# Designing a minibinder for a pithovirus DUF5858 protein

The target is a DUF5858 domain-containing protein from pithoviruses.

Target sequence: MSNPPEERFKTNLISLAEYIVDVNQDAINRGHKLMESSVLNLGVGILKVITGPSMVETFVRNSSPHWDKIRSRDQDYFNSKALDFFEGIPEGQIVAIRLLLTGKNDKGEFYVKDEVREMIWKYLESFVRISIRYLAPNGKGLLPESKFQLEVQNWNIKI

Starting binder: DDDDDEDDELYYRRIRALVRLIRRYPDRFPPGAEREFERFADRFLERNRYNDDFRRFLREADDDEFVRFGKYFIIF

Backbone model:
């Protein structure tokens, strides 16, 4: 156990954000009308200076009622809610990222390939697992104890 | 060039406003976050100095829009 869970969370969130910037640029290069990638990347710079504990605790507060939807990979839920779990994403960027990830061009083609959505599901699952490990020593009122124990069981986490 | 100096001045004025916001939220940002963000901002400008789309965004956005953009990141 070399890295604290909160540092792993932050590393993964920044990695996801950088991946989304690359996906946005690839879609622009294919001719899709999307927000300029440098604007998204400026937001990544702000994420890089937020603390790991703040990121994890915000994710837990906003997403924990819906962790069953992440476990089942509920796509309708993802399309409507998933970005709301993360601290520091401006409303305009939330709308732009949703357009990127779920949107279609005038010809009915999705802006992104299915592999992108698969990768994002893997990140969301990782965030839940890391959050559960964070809560074990640090969970001071963030979740009721019964809810925490249920999630440990549901996600098969060995604490 | 003189045009580069004007864009650089506009960019850094806005970066300084964001640094001031970071300073106001010590619970979110560890010691040294201001300096780390400033280093990011220097690298960001270096990478984007010749990016016409970024320079157009920089000139077209007003200061309130730019600071509000960063504020959502800091507060939310």
């Amino acid at each position: 156990m070399s890295n604290p869970p909160e540092e792993r969370f932050k590393t993964n969130l920044i990695s996801l954000a950088e991946y989304i910037v690359d996906v946005n640029q690839d879609a622009i290069n294919r001719g899709h009308k999307l927000m300029e990638s440098s604007v998204l990347n400026l937001g990544v710079g702000i994420l890089k200076v937020i603390t790991g504990p703040s990121m994890v605790e915000t994710f837990v507060r906003n997403s924990s009622p819906h962790w069953d939807k992440i476990r089942s990979r509920d796509q309708d839920y993802f399309n409507s809610k998933a970005l709301d779990f993360f601290e520091g994403i401006p409303e305009g960027q939330i709308v732009a990222i949703r357009l990127l990830l779920t949107g279609k061009n005038d010809k009915g083609e999705f802006y992104v390939k299915d592999e992108v959505r698969e990768m994002i599901w893997k990140y969301l699952e990782s965030f839940v697992r890391i959050s559960i490990r964070y809560l074990a020593p640090n969970g001071k009122g963030l979740l009721p104890e019964s809810k925490f124990q249920l999630e440990v069981q549901n996600w098969n986490i060995k604490i | 060039d003189d045009d580069d100096d004007e864009d650089d001045e506009l960019y850094y004025r806005r970066i300084r406003a964001l640094v001031r916001l970071i300073r106001r939220y010590p619970d979110r940002f560890p010691p040294g976050a201001e300096r780390e963000f400033e280093r990011f901002a220097d690298r960001f400008l270096e990478r984007n100095r010749y990016n016409d789309d970024f320079r157009r965004f920089l000139r077209e956005a007003d200061d309130d829009e730019f600071v509000r953009f960063g504020k959502y990141f800091i507060i939310f």

All structures and outcomes here are computed predictions, untested by experiment.

## Round 1: Phe29Tyr

Problem: What does Phe29Tyr, which adds a hydroxyl in a binder loop, do to the starting design?

Solution: It ranks worse, so the start remains the incumbent, the best design so far. Neither version is placed reliably on the target, so contacts cannot explain the difference.

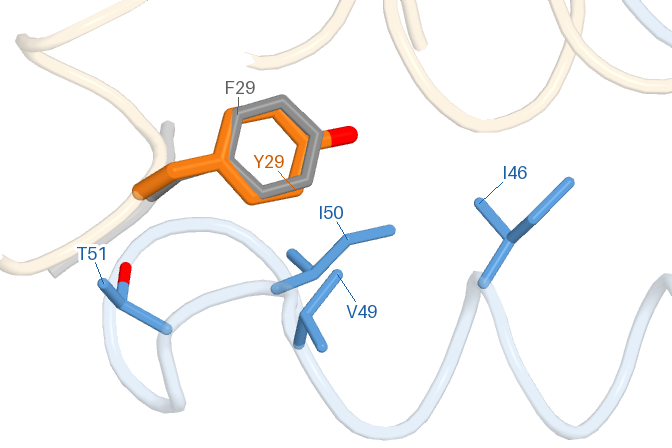
Phe29Tyr, with the old side chain in gray, the new one in orange, and target Ile46, Val49, Ile50 and Thr51 in blue. These views use one predicted model apiece and draw its polar contacts as dashes; a bond that most other predictions lack is treated as absent in the text.

## Round 2: Arg47Tyr, Asn51Phe, Ile74Leu

Problem: How does the binder fare with Arg47Tyr in helix 2, Asn51Phe in a loop and Ile74Leu in helix 4?

Solution: Predicted affinity is lower, and all three are dropped. Despite two new aromatic rings, the binding mode stays uncertain, and no single mutation can be blamed.

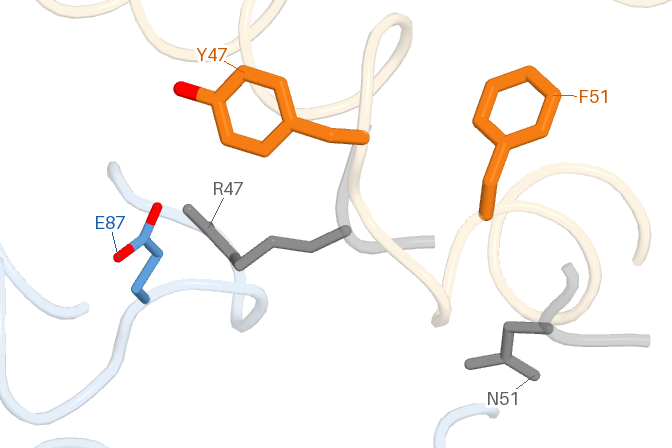
Asn51Phe and Arg47Tyr with target Glu87, the old binder overlaid on the new pose.

## Round 3: Arg28Ile

Problem: What happens when Arg28Ile replaces a charged loop residue with a branched hydrocarbon?

Solution: Predicted binding is about the same, and the incumbent stays. With neither design settled on the target, this says little about what the position needs.

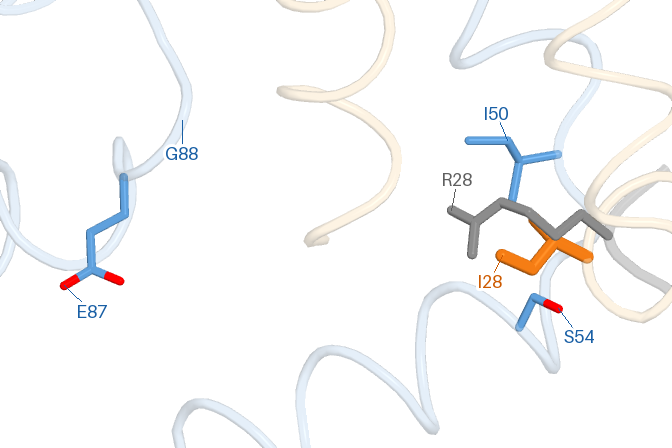
Arg28Ile with target Ile50, Ser54, Glu87 and Gly88.

## Round 4: Tyr72Trp

Problem: Tyr72Trp enlarges an aromatic side chain in helix 4. What follows?

Solution: Predicted affinity rises sharply, making this the incumbent. The binder now docks in a well-defined way, with Trp72 against target Phe86 and Ile89. The broad indole probably covers these hydrophobic loop residues better than tyrosine can.

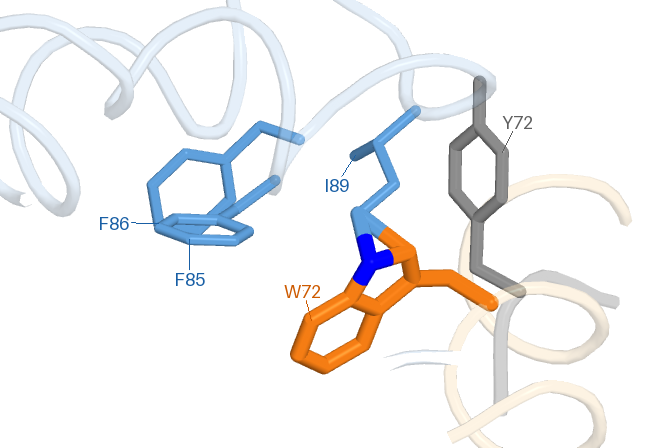
Tyr72Trp with target Phe85, Phe86 and Ile89, the old binder overlaid on the new pose.

## Round 5: Phe40Leu

Problem: Phe40Leu keeps a helix 2 position hydrophobic but removes its ring. How does it rank?

Solution: It ranks far worse and is discarded. Binder Phe40 lies against target Leu42 and Gly45, whereas the variant has no reliable placement. Glycine leaves an open patch on a helix, which a flat ring may cover better than leucine.

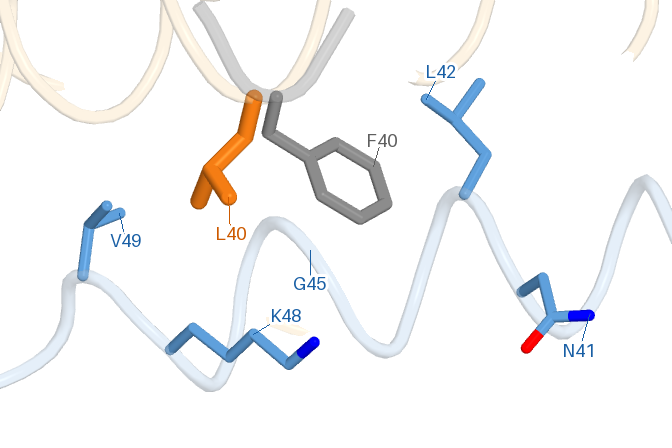
Phe40Leu with target Asn41, Leu42, Gly45, Lys48 and Val49.

## Round 6: Phe66Glu

Problem: What is the effect of Phe66Glu, which puts an acid in helix 4?

Solution: Predicted binding is much weaker, so Phe66 stays. Its ring rests on target Leu42, and with glutamate the docking becomes uncertain. A likely cause is the cost of burying a charge against a nonpolar side chain.

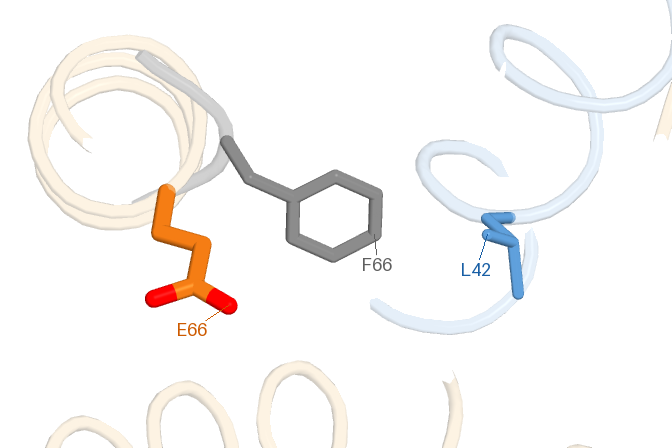
Phe66Glu with target Leu42, the variant overlaid on the earlier pose.

## Round 7: Arg28Asn, Phe29Met, Phe37Leu

Problem: What comes of combining the loop mutations Arg28Asn and Phe29Met with Phe37Leu in helix 2?

Solution: Predicted affinity falls steeply, and none is kept. In the incumbent, Arg28 hydrogen bonds to target Thr51, Ser54 and Thr58, Phe29 meets target Val49 and Ile50, and Phe37 covers target Gly45, Ile46 and Val49. The variant loses its defined binding mode, but this round cannot apportion the damage.

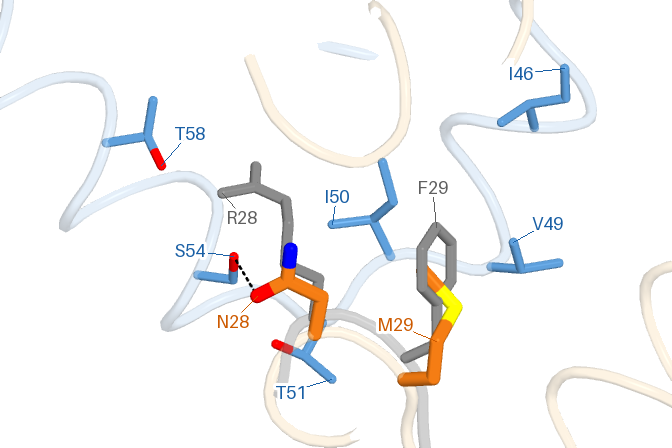
Arg28Asn and Phe29Met with target Val49, Ile50, Thr51, Ser54 and Thr58.

## Round 8: Phe37Leu

Problem: What does Phe37Leu do alone?

Solution: The predicted effect is strongly negative, and the incumbent stands. Without the ring over target Gly45, Ile46 and Val49, placement is again unreliable, perhaps because leucine underfills the space beside the glycine. This mutation could account for round 7, though that does not show the other two to be harmless.

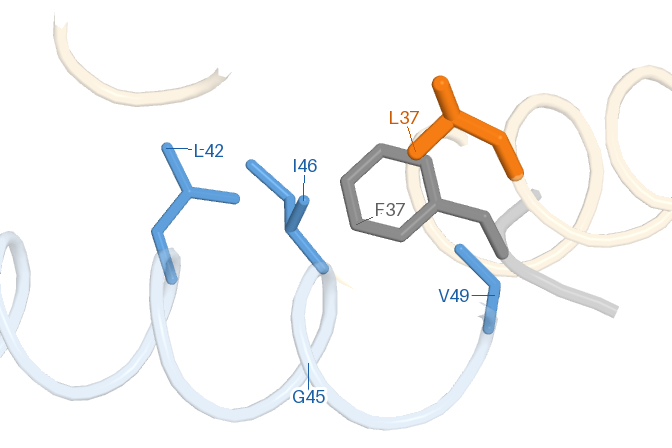
Phe37Leu with target Leu42, Gly45, Ile46 and Val49.

## Round 9: Arg28Leu

Problem: How does the incumbent respond to the loop mutation Arg28Leu?

Solution: Predicted affinity is lower, so arginine remains. Leucine keeps the backbone-to-backbone hydrogen bond with target Thr51 but loses the bonds to target Ser54 and Thr58. Binder Leu18 and Ile74 gain contact with target Ile46, apparently too little compensation. The neutral result of Arg28Ile may reflect a binder that had no settled interface to lose.

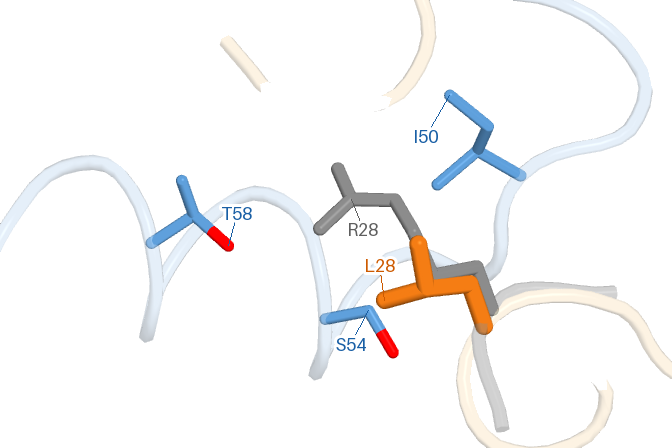
Arg28Leu with target Ile50, Ser54 and Thr58.

## Round 10: Tyr11Leu

Problem: Tyr11Leu puts a smaller, aliphatic residue in helix 1. What is the result?

Solution: The variant ranks far worse and is set aside. Binder Tyr11 only grazes target Leu42, yet replacing it leaves the docking uncertain. So slight a contact does not explain the loss; the tyrosine may support the binder's own fold.

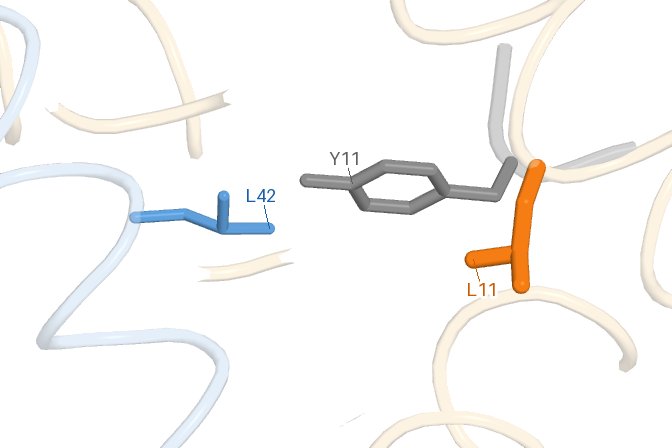
Tyr11Leu with target Leu42, the variant overlaid on the earlier pose.

## Round 11: Phe76His

Problem: What happens when Phe76His makes the binder's terminal ring more polar?

Solution: Predicted binding is far weaker, and Phe76 is retained. It makes only marginal contact with target Thr58, but the histidine variant cannot be placed with confidence. The contacts give no clear reason.

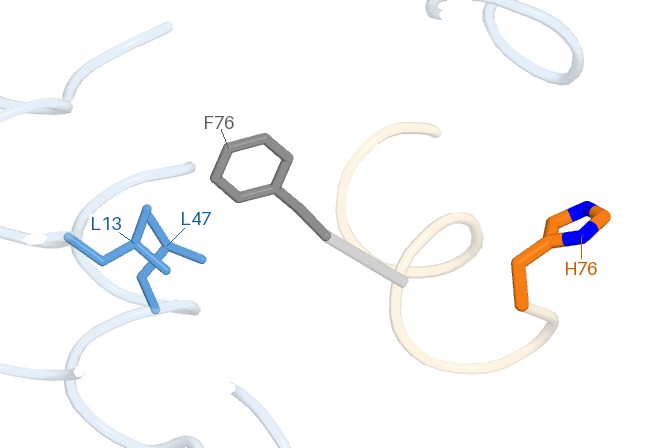
Phe76His with target Leu13 and Leu47, the variant overlaid on the earlier pose.

## Round 12: Ala33Tyr

Problem: Ala33Tyr swaps a methyl group in helix 2 for a large aromatic side chain. Which way does predicted affinity move?

Solution: It falls a long way, so alanine stays. Binder Ala33 sits against target Val49, and tyrosine unsettles the binding mode. There is probably too little room for a ring where the chains approach so closely.

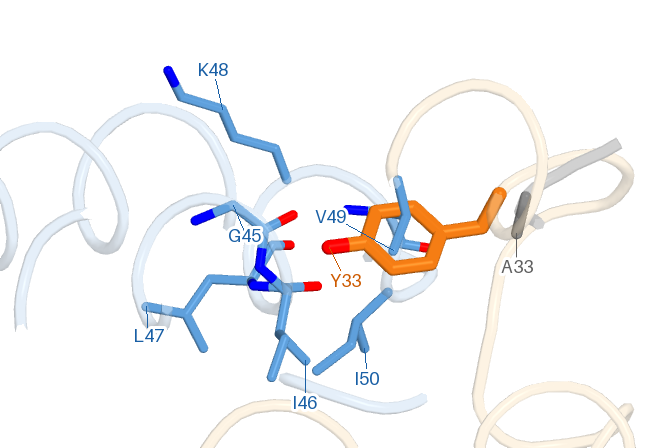
Ala33Tyr with target Gly45 through Ile50, the variant overlaid on the earlier pose.

## Round 13: Phe40Tyr

Problem: What does Phe40Tyr, adding a hydroxyl to a helix 2 ring, do?

Solution: Predicted affinity is higher, and the mutation is carried forward. Tyr40 still covers target Gly45, trades contact with target Leu42 for Lys48, and hydrogen bonds to the backbone of target Asn41. Binder Ile74 also gains contact with target Ile46. Together with Phe40Leu, this suggests that the position needs a ring and benefits from a polar tip.

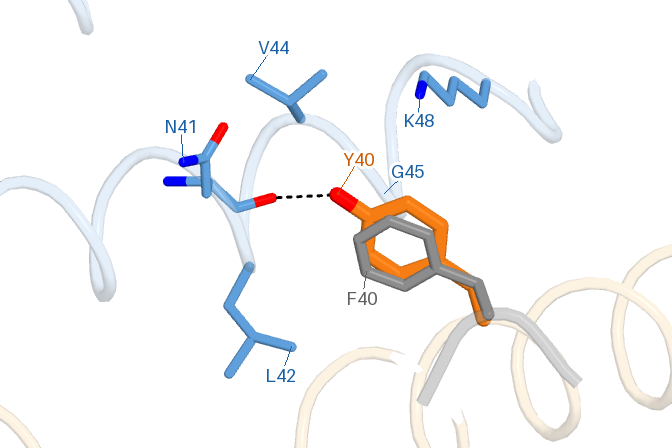
Phe40Tyr with target Asn41, Leu42, Gly45 and Lys48.

## Round 14: Phe44Val

Problem: One turn along helix 2, Phe44Val replaces a ring with a small branched side chain. How does it fare?

Solution: It ranks better and becomes the incumbent. Phe44 touches target Ser38, Asn41 and Leu42, while valine keeps only Leu42. However, binder Ile15 now reaches that leucine, and Tyr40 gains packing and a hydrogen bond with target Asn41. Binder Asp53 loses contact with the like-charged target Glu36, and Trp72 loses a hydrogen bond to the backbone of target Phe85. The smaller residue may let its neighbors fit better.

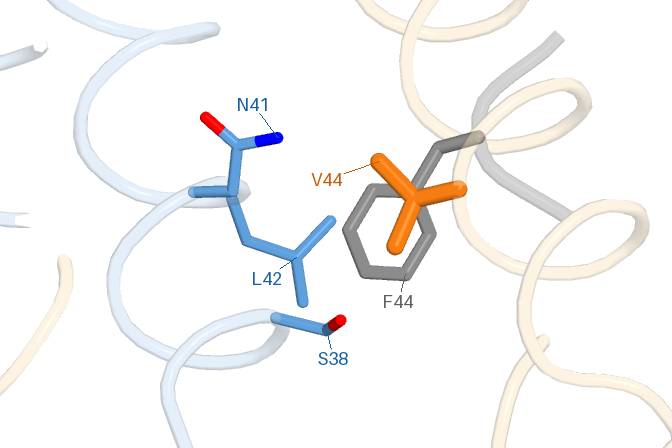
Phe44Val with target Ser38, Asn41 and Leu42.

## Round 15: Ile75Phe

Problem: What comes of adding a ring to helix 4 through Ile75Phe?

Solution: Predicted affinity is essentially unchanged, and isoleucine stays. Ile75 only brushes target Thr58 and Asn62. Phe75 forms a backbone hydrogen bond to that asparagine, but packing is lost between binder Arg28 and target Thr58, and between binder Phe69 and target Leu40. These changes may cancel.

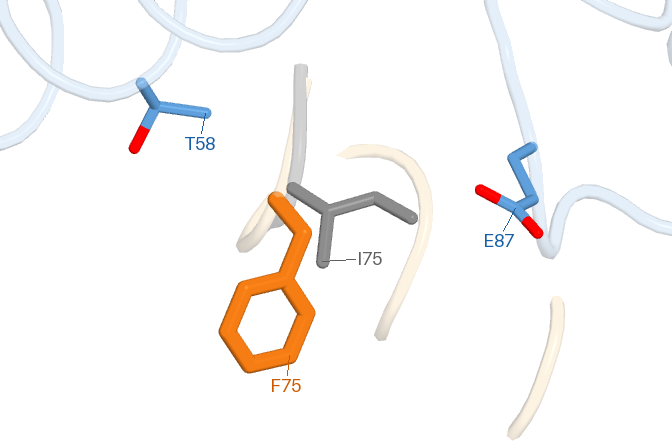
Ile75Phe with target Thr58 and Glu87.

## Round 16: Pro30Gln, Glu36Gly, Phe69Leu

Problem: How does the binder rank with Pro30Gln in a loop, Glu36Gly in helix 2 and Phe69Leu in helix 4?

Solution: It ranks better, and all three enter the incumbent. Where Pro30 rests on target Thr51, Gln30 hydrogen bonds to target Lys10, lies against target Val49 and bonds with it backbone to backbone. Unlike proline, glutamine has a backbone NH to donate. Binder Gly36 gives up most of the glutamate's contact with target Val49, while Leu69 keeps target Met35, Val39 and Leu40 but loses Gly43.

Elsewhere, binder Val44 gains contact with target Ser38, and binder Phe57 with target Met35 and Glu36, while Tyr40 loses its bond to the backbone of target Asn41. The new loop bonds are a plausible contributor, but no mutation is tested alone.

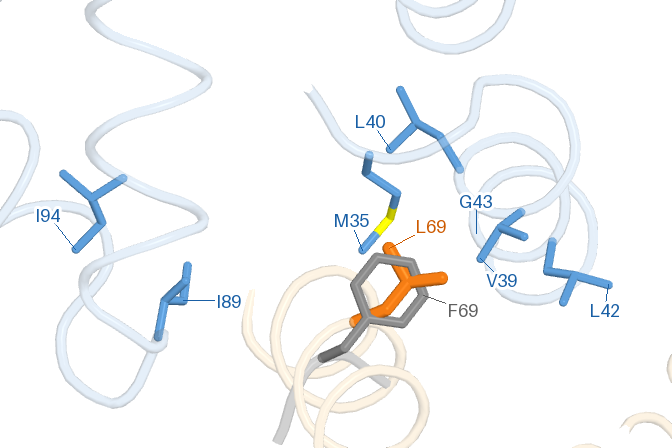
Phe69Leu with target Met35, Val39, Leu40 and Gly43.

## Round 17: Ile75Phe

Problem: What does Ile75Phe do in helix 4 of this incumbent?

Solution: The ranking hardly moves, and the mutation is not adopted. Both side chains merely skim target Thr58 and Asn62, and binder Val44 loses contact with target Ser38. Position 75 appears peripheral.

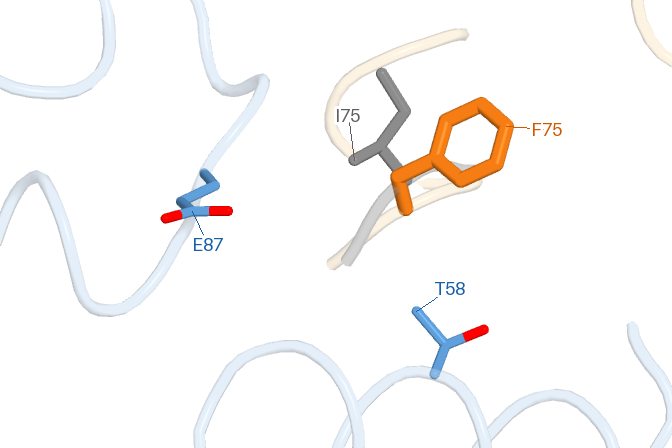
Ile75Phe with target Thr58 and Glu87.

## Round 18: Phe29Ile, Phe54Asn, Phe57Ile

Problem: What is the effect of Phe29Ile in a loop together with Phe54Asn and Phe57Ile in helix 3?

Solution: Predicted binding is much weaker, and the incumbent holds. Ile29 keeps target Val49 and Ile50 but loses Ile46. Phe54 covers target Glu36, Ser38 and Val39, whereas Asn54 scarcely reaches Ser38. Ile57 keeps target Glu36 but loses Met35 and Val39.

Other contacts shift too: binder Ile22 gains target Val49, for example, while binder Val44 loses target Leu42. Reduced hydrophobic coverage probably explains the result, though each mutation's share is unknown.

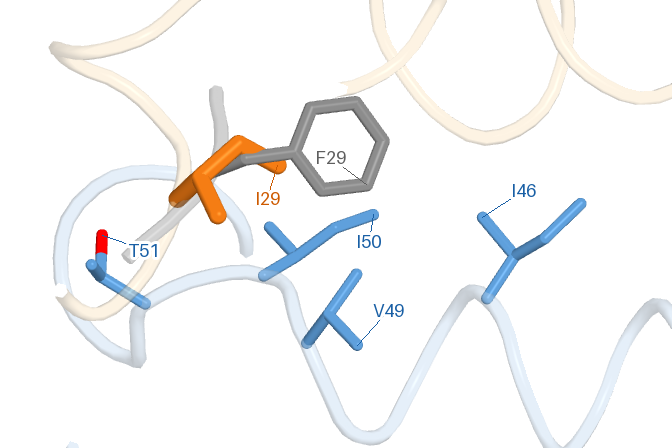
Phe29Ile with target Ile46, Val49, Ile50 and Thr51.

## The final design

The best design comes from round 16 and ranks far better than the start. It carries Pro30Gln, Glu36Gly, Phe40Tyr, Phe44Val, Phe69Leu and Tyr72Trp, and its interface is predicted with confidence.

Final binder: DDDDDEDDELYYRRIRALVRLIRRYPDRFQPGAERGFERYADRVLERNRYNDDFRRFLREADDDEFVRLGKWFIIF

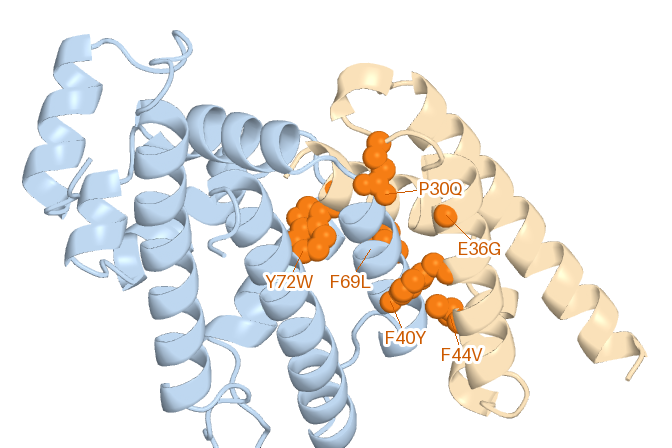
The final complex, with the target in pale blue, the binder in pale orange and side chains that differ from the start as orange spheres.

## What this target wants from a binder

The predictions favor broad hydrophobic coverage of the target helix from Ser38 to Val49, plus a tryptophan at binder position 72 against target Phe86, Ile89 and Ile97. Near target Gly45, they prefer rings at binder positions 37 and 40, with tyrosine at 40 bonding to target Asn41. Binder Tyr11, Ile15, Val44 and Phe66 surround target Leu42, and binder Phe73 lies along the same helix. Phenylalanines at binder positions 29, 54 and 57 cover its ends, though the evidence for the last two comes only from combined mutations.

At the edge of this patch, the predictions favor hydrogen bonds: binder Arg28 with target Thr51, Ser54 and Thr58, and possibly binder Gln30 with target Lys10 and Val49. Smaller side chains are preferred at binder positions 33 and 44.

The binder changes they disfavor are leucine at 11, 28, 37 or 40, a bulky ring at 33, an acid at 66 and histidine at 76. As Tyr11 and Phe76 show, a residue that makes little contact with the target can still matter greatly to predicted affinity.